Interviewer: A tryptophan on one helix of our target, a Paenibacillus NUDIX hydrolase, faces an 86-residue minibinder.

The target sequence: MSMSDYYKNLREKIGNELIFMPGVAGVIRNEQGEILFGRKHIETNWGLIAGAIELGETPAQAMVREAWEETGLVIEPERIIGVYGGEEQRFTYSNGHQVEYLTIVFECSIKSGQLTPDNEEMKDLQFFPEQGLPPIANKYPDYIFSSNQEERAHFIK

The starting binder: GMTLEEAKEEMKKIGMINPTEHPEEFYEIFKYFLKRLEERLKRVEERYKPGDEEDEREIRRLKRLIRRAKREIEMYKVLVEDKKKQ

A model of the two together, with the target as the first chain:
Amino acid sequence: MSMSDYYKNLREKIGNELIFMPGVAGVIRNEQGEILFGRKHIETNWGLIAGAIELGETPAQAMVREAWEETGLVIEPERIIGVYGGEEQRFTYSNGHQVEYLTIVFECSIKSGQLTPDNEEMKDLQFFPEQGLPPIANKYPDYIFSSNQEERAHFIK
Amino acid sequence: GMTLEEAKEEMKKIGMINPTEHPEEFYEIFKYFLKRLEERLKRVEERYKPGDEEDEREIRRLKRLIRRAKREIEMYKVLVEDKKKQ
Repeated sequence: MSMSDYYKNLREKIGNELIFMPGVAGVIRNEQGEILFGRKHIETNWGLIAGAIELGETPAQAMVREAWEETGLVIEPERIIGVYGGEEQRFTYSNGHQVEYLTIVFECSIKSGQLTPDNEEMKDLQFFPEQGLPPIANKYPDYIFSSNQEERAHFIK
Repeated sequence: GMTLEEAKEEMKKIGMINPTEHPEEFYEIFKYFLKRLEERLKRVEERYKPGDEEDEREIRRLKRLIRRAKREIEMYKVLVEDKKKQ
């Protein structure tokens, strides 16, 4: 529901045309190393905390904002795990809007806050151990959930 | 204004496990978020017509986020000031 004025104005001009959307997603870990996932409804698959980068934001600012707005947590992006795009990151929403995301995936640590799902979107939020991940809607490589990662940001060749 | 005791108590309530060593950065980040939220609220209110349920939900959401951002700013302001004394 939280469409930016930029996005709304763009759609008024181009309708349902496919657009690029820069975005962020967070692998948010607690002290036990468990990963935070959310879903809008019990019937849907889980996903990482994620969202579009707004005009004027750095990717890190967008990551902090999305986590804070969606979960109530204040997180710190620690590093970029990887950057993903291409056809696997295309979505057609029920209203007909077509988007291809270019997503920066951050590893994030929790600095403060309590999980407080945004009731307007009716989100369910839960930490899962790496060895028990739920069915996930996001199409990122399994690498992003690994505890054994290289320092370099990952990408698909 | 929030006191140091109030900021520490808020941190305990929210289960802060690994508090940031960079409260100055979060103080600036939340001031920036507040500015953007207030600008968005102004724009929505300027275009709003009674009965527009989408805009009504957005106004309520923005007002809630503005209140939360102000609390974050107060907490981090205290933490920045406390760090300067050390």

What surrounds that tryptophan?

Designer: The target's W68 has nonpolar V64 and V74 for company, and the wider site includes acidic D5, E54, E69 and D118. Every structure and binding effect we discuss is computed rather than measured. Each trial modifies the best design so far, called the reference.

Interviewer: True or false: K13R/F30Y strengthens binding.

Designer: True, predicted binding improves, and this becomes the reference. On binder helix 1, R13 gives up lysine's marginal contact with target Q114. On helix 2, Y30 lies against target W68 and V74, as phenylalanine does. Binder I17 gains packing and a backbone hydrogen bond with target S112, while binder M16 shifts to target G113. A better-seated loop may explain the gain, but neither substitution can claim it alone.

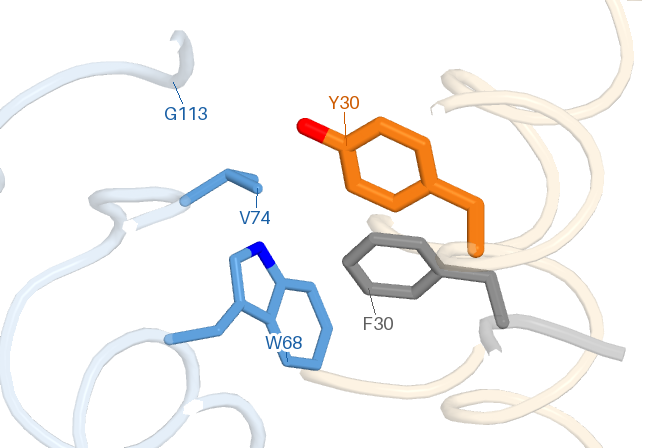
F30Y with target W68, V74 and G113, showing the old side chain in gray, the new in orange and target residues in blue. Here and below, any dashes link polar atoms that lie close in one sampled model; the text follows the consensus of the predictions, so the two can differ.

Interviewer: If the reference acquires F26D/R36Y, which way does binding move?

Designer: Sharply downward, the prediction says. In the reference, these helix 2 residues do different jobs: F26 rests against target V74, K111 and S112, while R36 forms a salt bridge with target E54 and hydrogen-bonds to the L55 backbone. The variant cannot be placed reliably. Putting a charge against valine and removing a charge pair could both hurt.

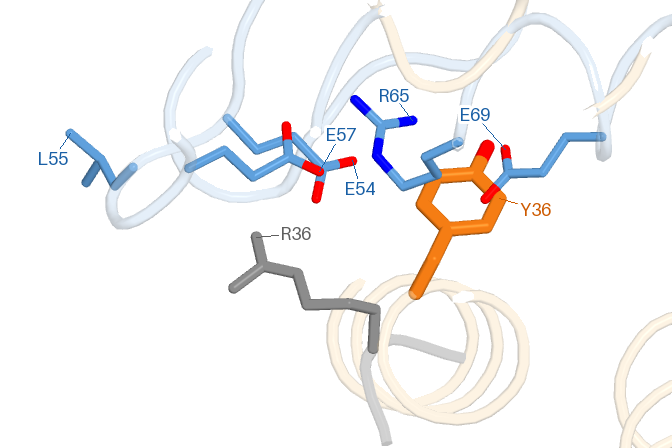
R36Y, overlaid on the reference pose, with target E54, L55 and E57.

Interviewer: What verdict would you give E46A?

Designer: Neutral; predicted binding is flat, so the reference stays. Neither side chain at this helix 2 position keeps contact with the target.

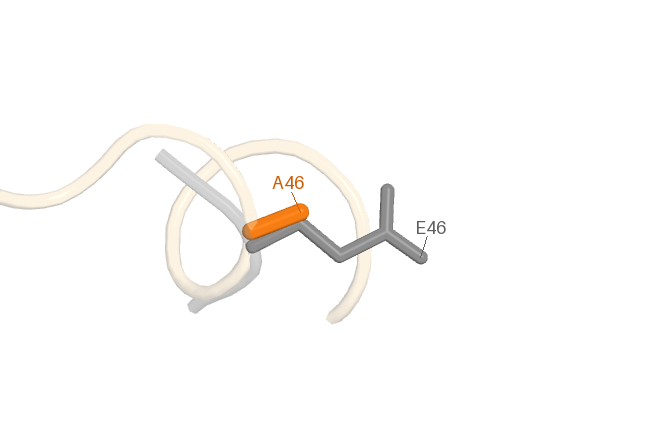
E46A, with no target residue near enough to draw.

Interviewer: Is the binder worse after G15P/R36V?

Designer: Yes, it is predicted to bind far worse, with no dependable pose. The binder's loop G15 only grazes target G113 and Q114, but proline restricts backbone shape. Valine lacks arginine's reach and charge for target E54. Both pairs replacing R36 fare badly, which suggests it matters without isolating it.

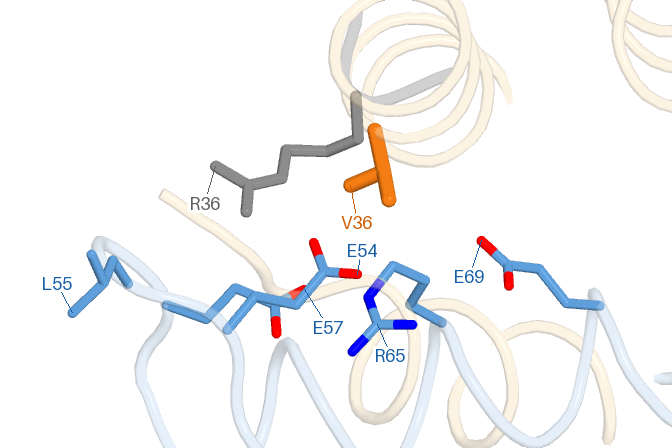
R36V, overlaid on the reference pose, with target E54, L55 and E57.

Interviewer: True or false: M16L improves binding.

Designer: False; modelled binding is essentially unchanged, and M16 stays. This loop methionine sits against target G113, whereas leucine only brushes S112 and G113. The loop loses hydrogen bonds to the target backbone, perhaps offset by new packing from binder R36 and R68.

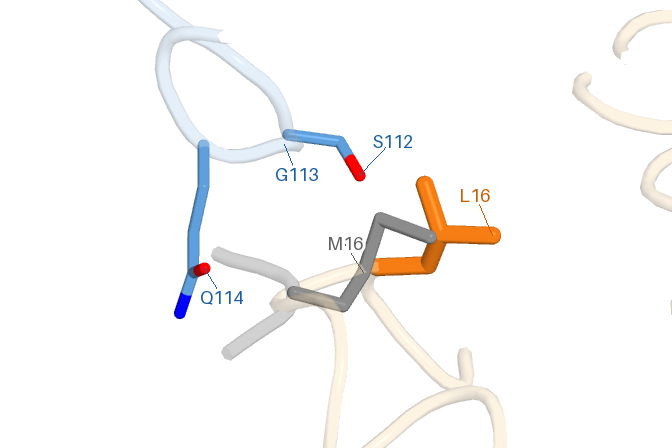
M16L beside target S112, G113 and Q114.

Interviewer: Suppose the reference takes E72L. Where does binding go?

Designer: Upward, by prediction, and L72 is carried forward. Glutamate at this helix 3 position has no lasting target contact, while leucine reaches target W68. A nonpolar side chain probably helps by shielding more of that ring from water.

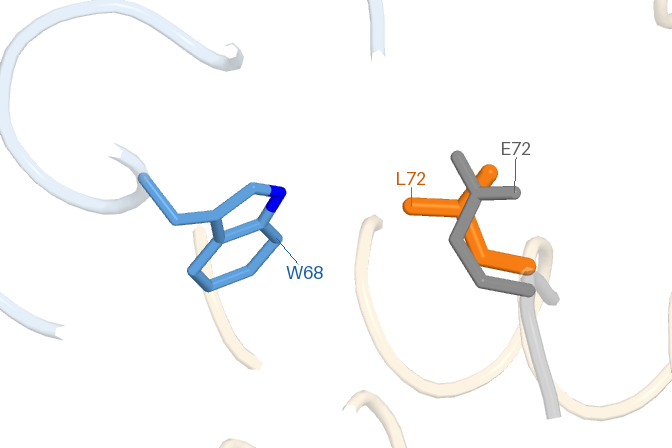
E72L beside target W68.

Interviewer: Your verdict on E58V/A69T?

Designer: Unfavourable; computed binding drops steeply, so neither is kept. On helix 3, V58 removes a negative charge near target E121 and makes no steady contact. T69 meets target W68 as alanine does, but its larger, polar branch may fit poorly. Binder R36 also loses its salt bridge to target E54, suggesting a wider disturbance that either substitution could cause.

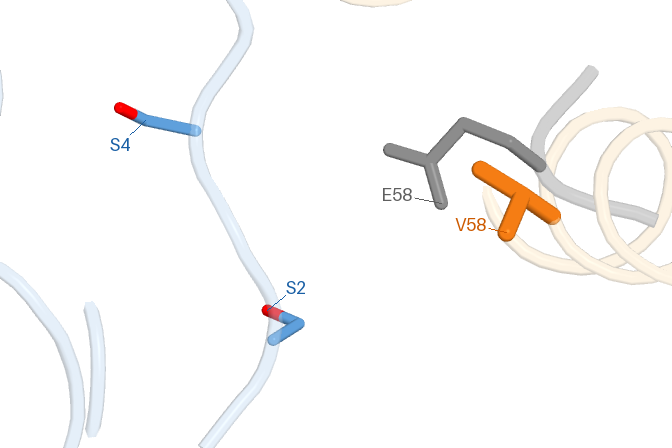
E58V with target S2 and S4.

Interviewer: Does F33L/R43E leave a worse binder than the reference?

Designer: Yes, far worse in the prediction, which finds no convincing placement. On helix 2, F33 normally spans target V64, R65 and W68, and R43 pairs with target D5. Leucine may underfill that patch, and glutamate may repel the aspartate. This trial cannot separate them.

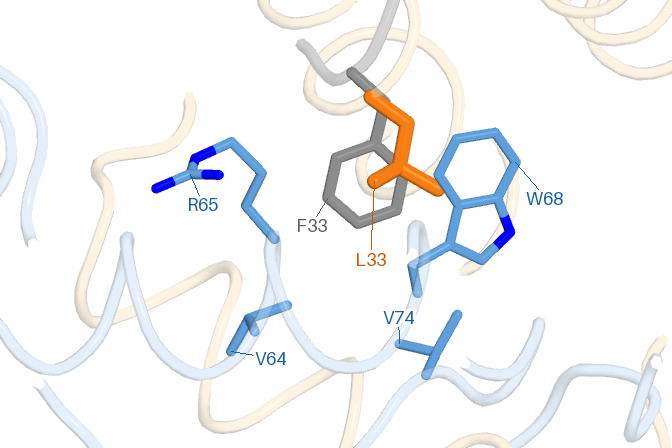
F33L, overlaid on the reference pose, with target V64, R65, W68 and V74.

Interviewer: True or false: H22F tightens binding.

Designer: False; expected binding is about the same, and H22 remains. The loop histidine has no steady partner, while phenylalanine leans on target K111. Binder R36 meanwhile loses a salt bridge to target E57. An added contact need not bring a net gain.

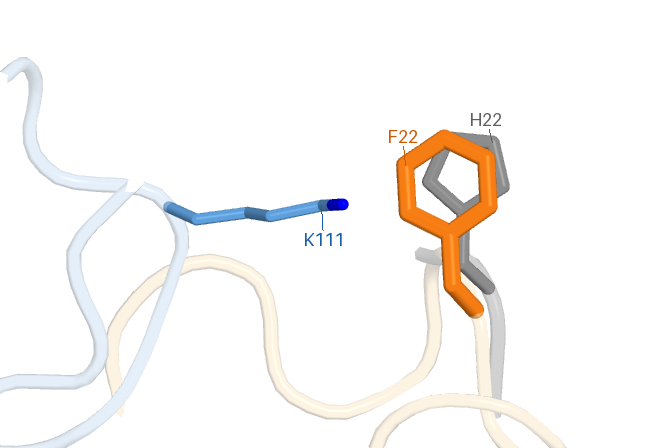
H22F beside target K111.

Interviewer: Which direction would K77E move binding?

Designer: Probably nowhere; the prediction is flat, and the reference stands. Neither residue engages the target from this helix 3 position, which may be why reversing the charge is tolerated.

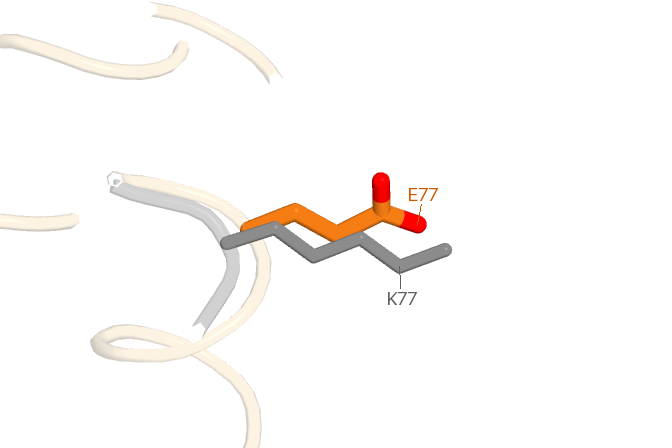
K77E, with no target residue close enough to show.

Interviewer: How do you judge R43L/R68K?

Designer: Neutral; computed binding holds level, and neither is adopted. On helix 2, L43 still touches target D5 but loses the salt bridge. On helix 3, K68 retains arginine's contact with target W68 and adds a hydrogen bond to T116. The bridge seems dispensable here, though the substitutions could offset each other.

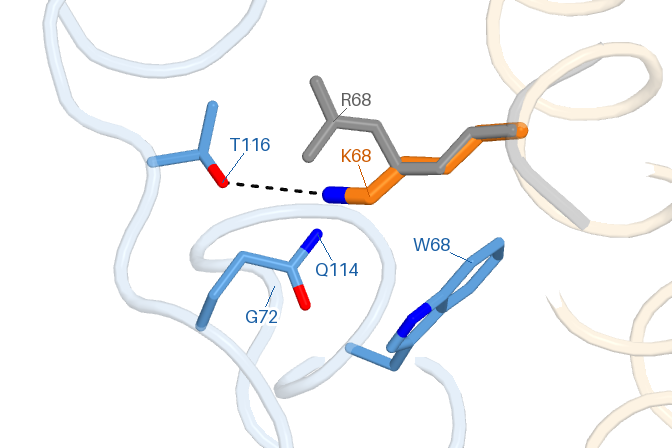
R68K with target W68, G72, Q114 and T116.

Interviewer: Is the binder worse with L65Q?

Designer: Yes, predicted binding is much weaker, without a trustworthy pose. L65, on helix 3, nestles against target W68 and E69, and it stays. Glutamine is similar in size but polar, so burying its amide there probably costs favourable interactions with water.

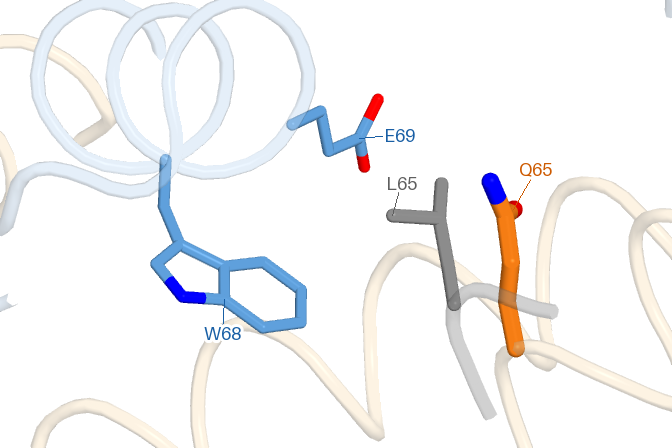
L65Q, overlaid on the reference pose, with target W68 and E69.

Interviewer: True or false: F26L strengthens binding.

Designer: True, modelled binding improves, making this the reference. Leucine on helix 2 keeps contact with target V74 and S112 but releases K111, which binder E25 now lies against. Binder Y32 also gains contact with target Q61. The smaller, still nonpolar side chain may let its neighbours settle better.

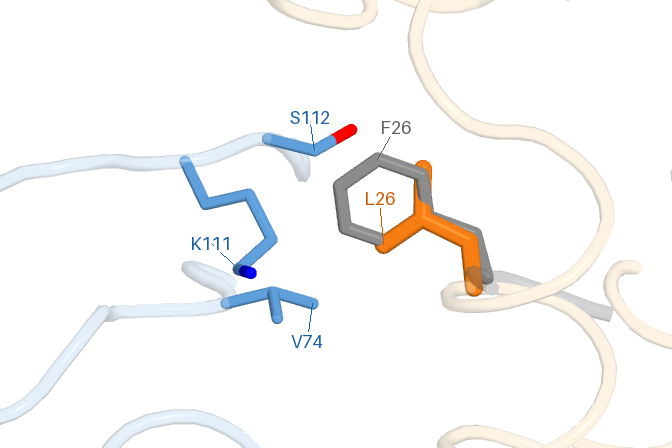
F26L with target V74, K111 and S112.

Interviewer: If the reference gains Y32K, where does binding head?

Designer: It is expected to stay level, so Y32 remains. This helix 2 tyrosine hydrogen-bonds to target E57 and touches Q61; lysine does neither. Binder R36 picks up a salt bridge to target E57, possibly compensating.

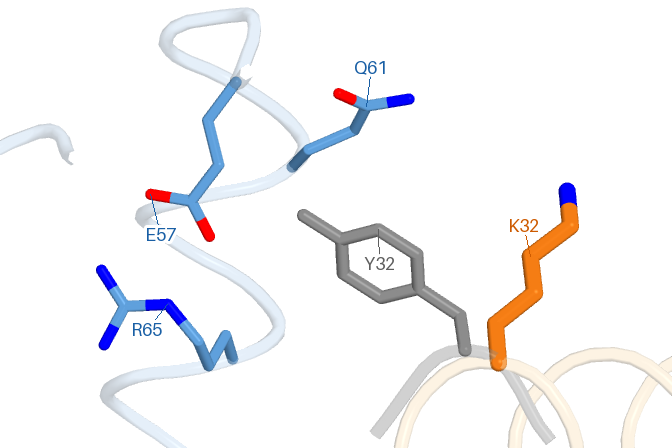
Y32K with target E57, Q61 and R65.

Interviewer: And your verdict on Y32R?

Designer: Neutral in the prediction, leaving the reference unchanged. Arginine also gives up tyrosine's contacts, and binder R36 again pairs with target E57. Those tyrosine contacts appear replaceable.

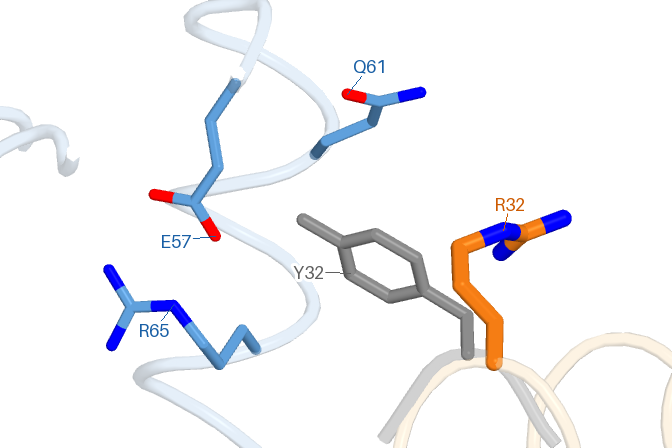
Y32R with target E57, Q61 and R65.

Interviewer: Is the binder worse after E25P/Y30W?

Designer: Yes, it is computed to bind far worse. On helix 2, P25 loses glutamate's salt bridge to target K111, and W30 keeps tyrosine's contact with target W68 but loses V74. Binder I17 also loses its backbone hydrogen bond to target S112. Proline's rigidity or tryptophan's bulk could be unseating the loop.

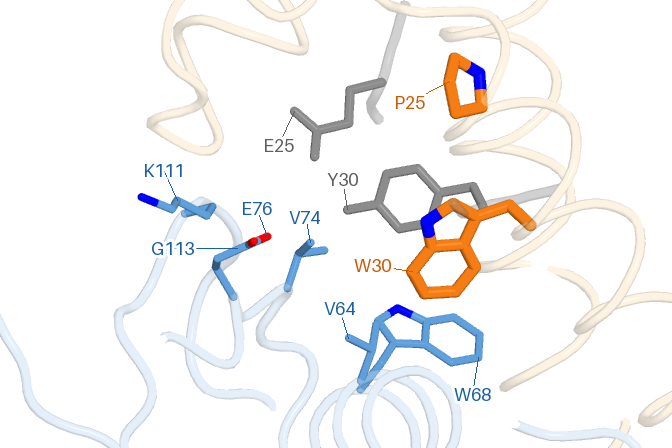
E25P/Y30W with target W68, V74, E76 and K111.

Interviewer: Which design comes out best overall?

Designer: The one carrying K13R/F26L/F30Y/E72L, with a confidently modelled interface and far better predicted binding than the start.

Its sequence: GMTLEEAKEEMKRIGMINPTEHPEELYEIYKYFLKRLEERLKRVEERYKPGDEEDEREIRRLKRLIRRAKRLIEMYKVLVEDKKKQ

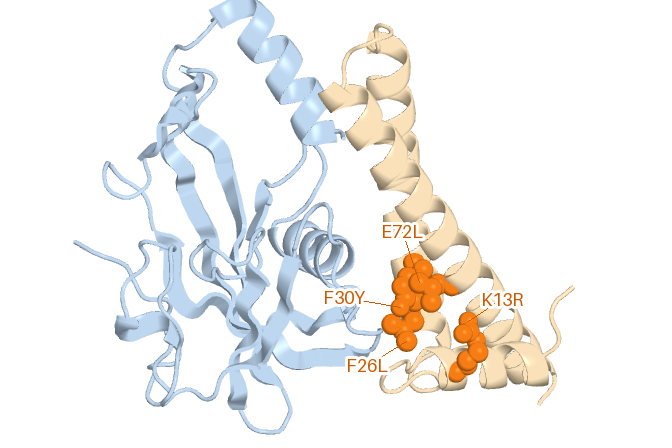
The final complex, with the target pale blue, the binder pale orange and side chains changed from the start as orange spheres.

Interviewer: What does this target want from a binder?

Designer: The predictions favour nonpolar cover around target W68, supplied by binder Y30, F33, L37, L65, A69 and L72. The clearest evidence is for leucine at 65 and 72. Against target V74, they prefer leucine to phenylalanine at binder position 26. Around this core, the favoured design pairs binder R36 with target E54, R40 with target E54 and E69, and R64 with target D118 and E120. Binder I17 adds backbone hydrogen bonds to target S112 and G113.

Binder positions 16, 22, 32, 46 and 77 tolerate the substitutions tried, without predicted gain. The predictions argue against polar glutamine at 65. With less certainty, because these changes come in pairs, they also disfavour replacing R36, shrinking F33, enlarging Y30 or A69, placing acids at 26 or 43, and putting proline at 15 or 25.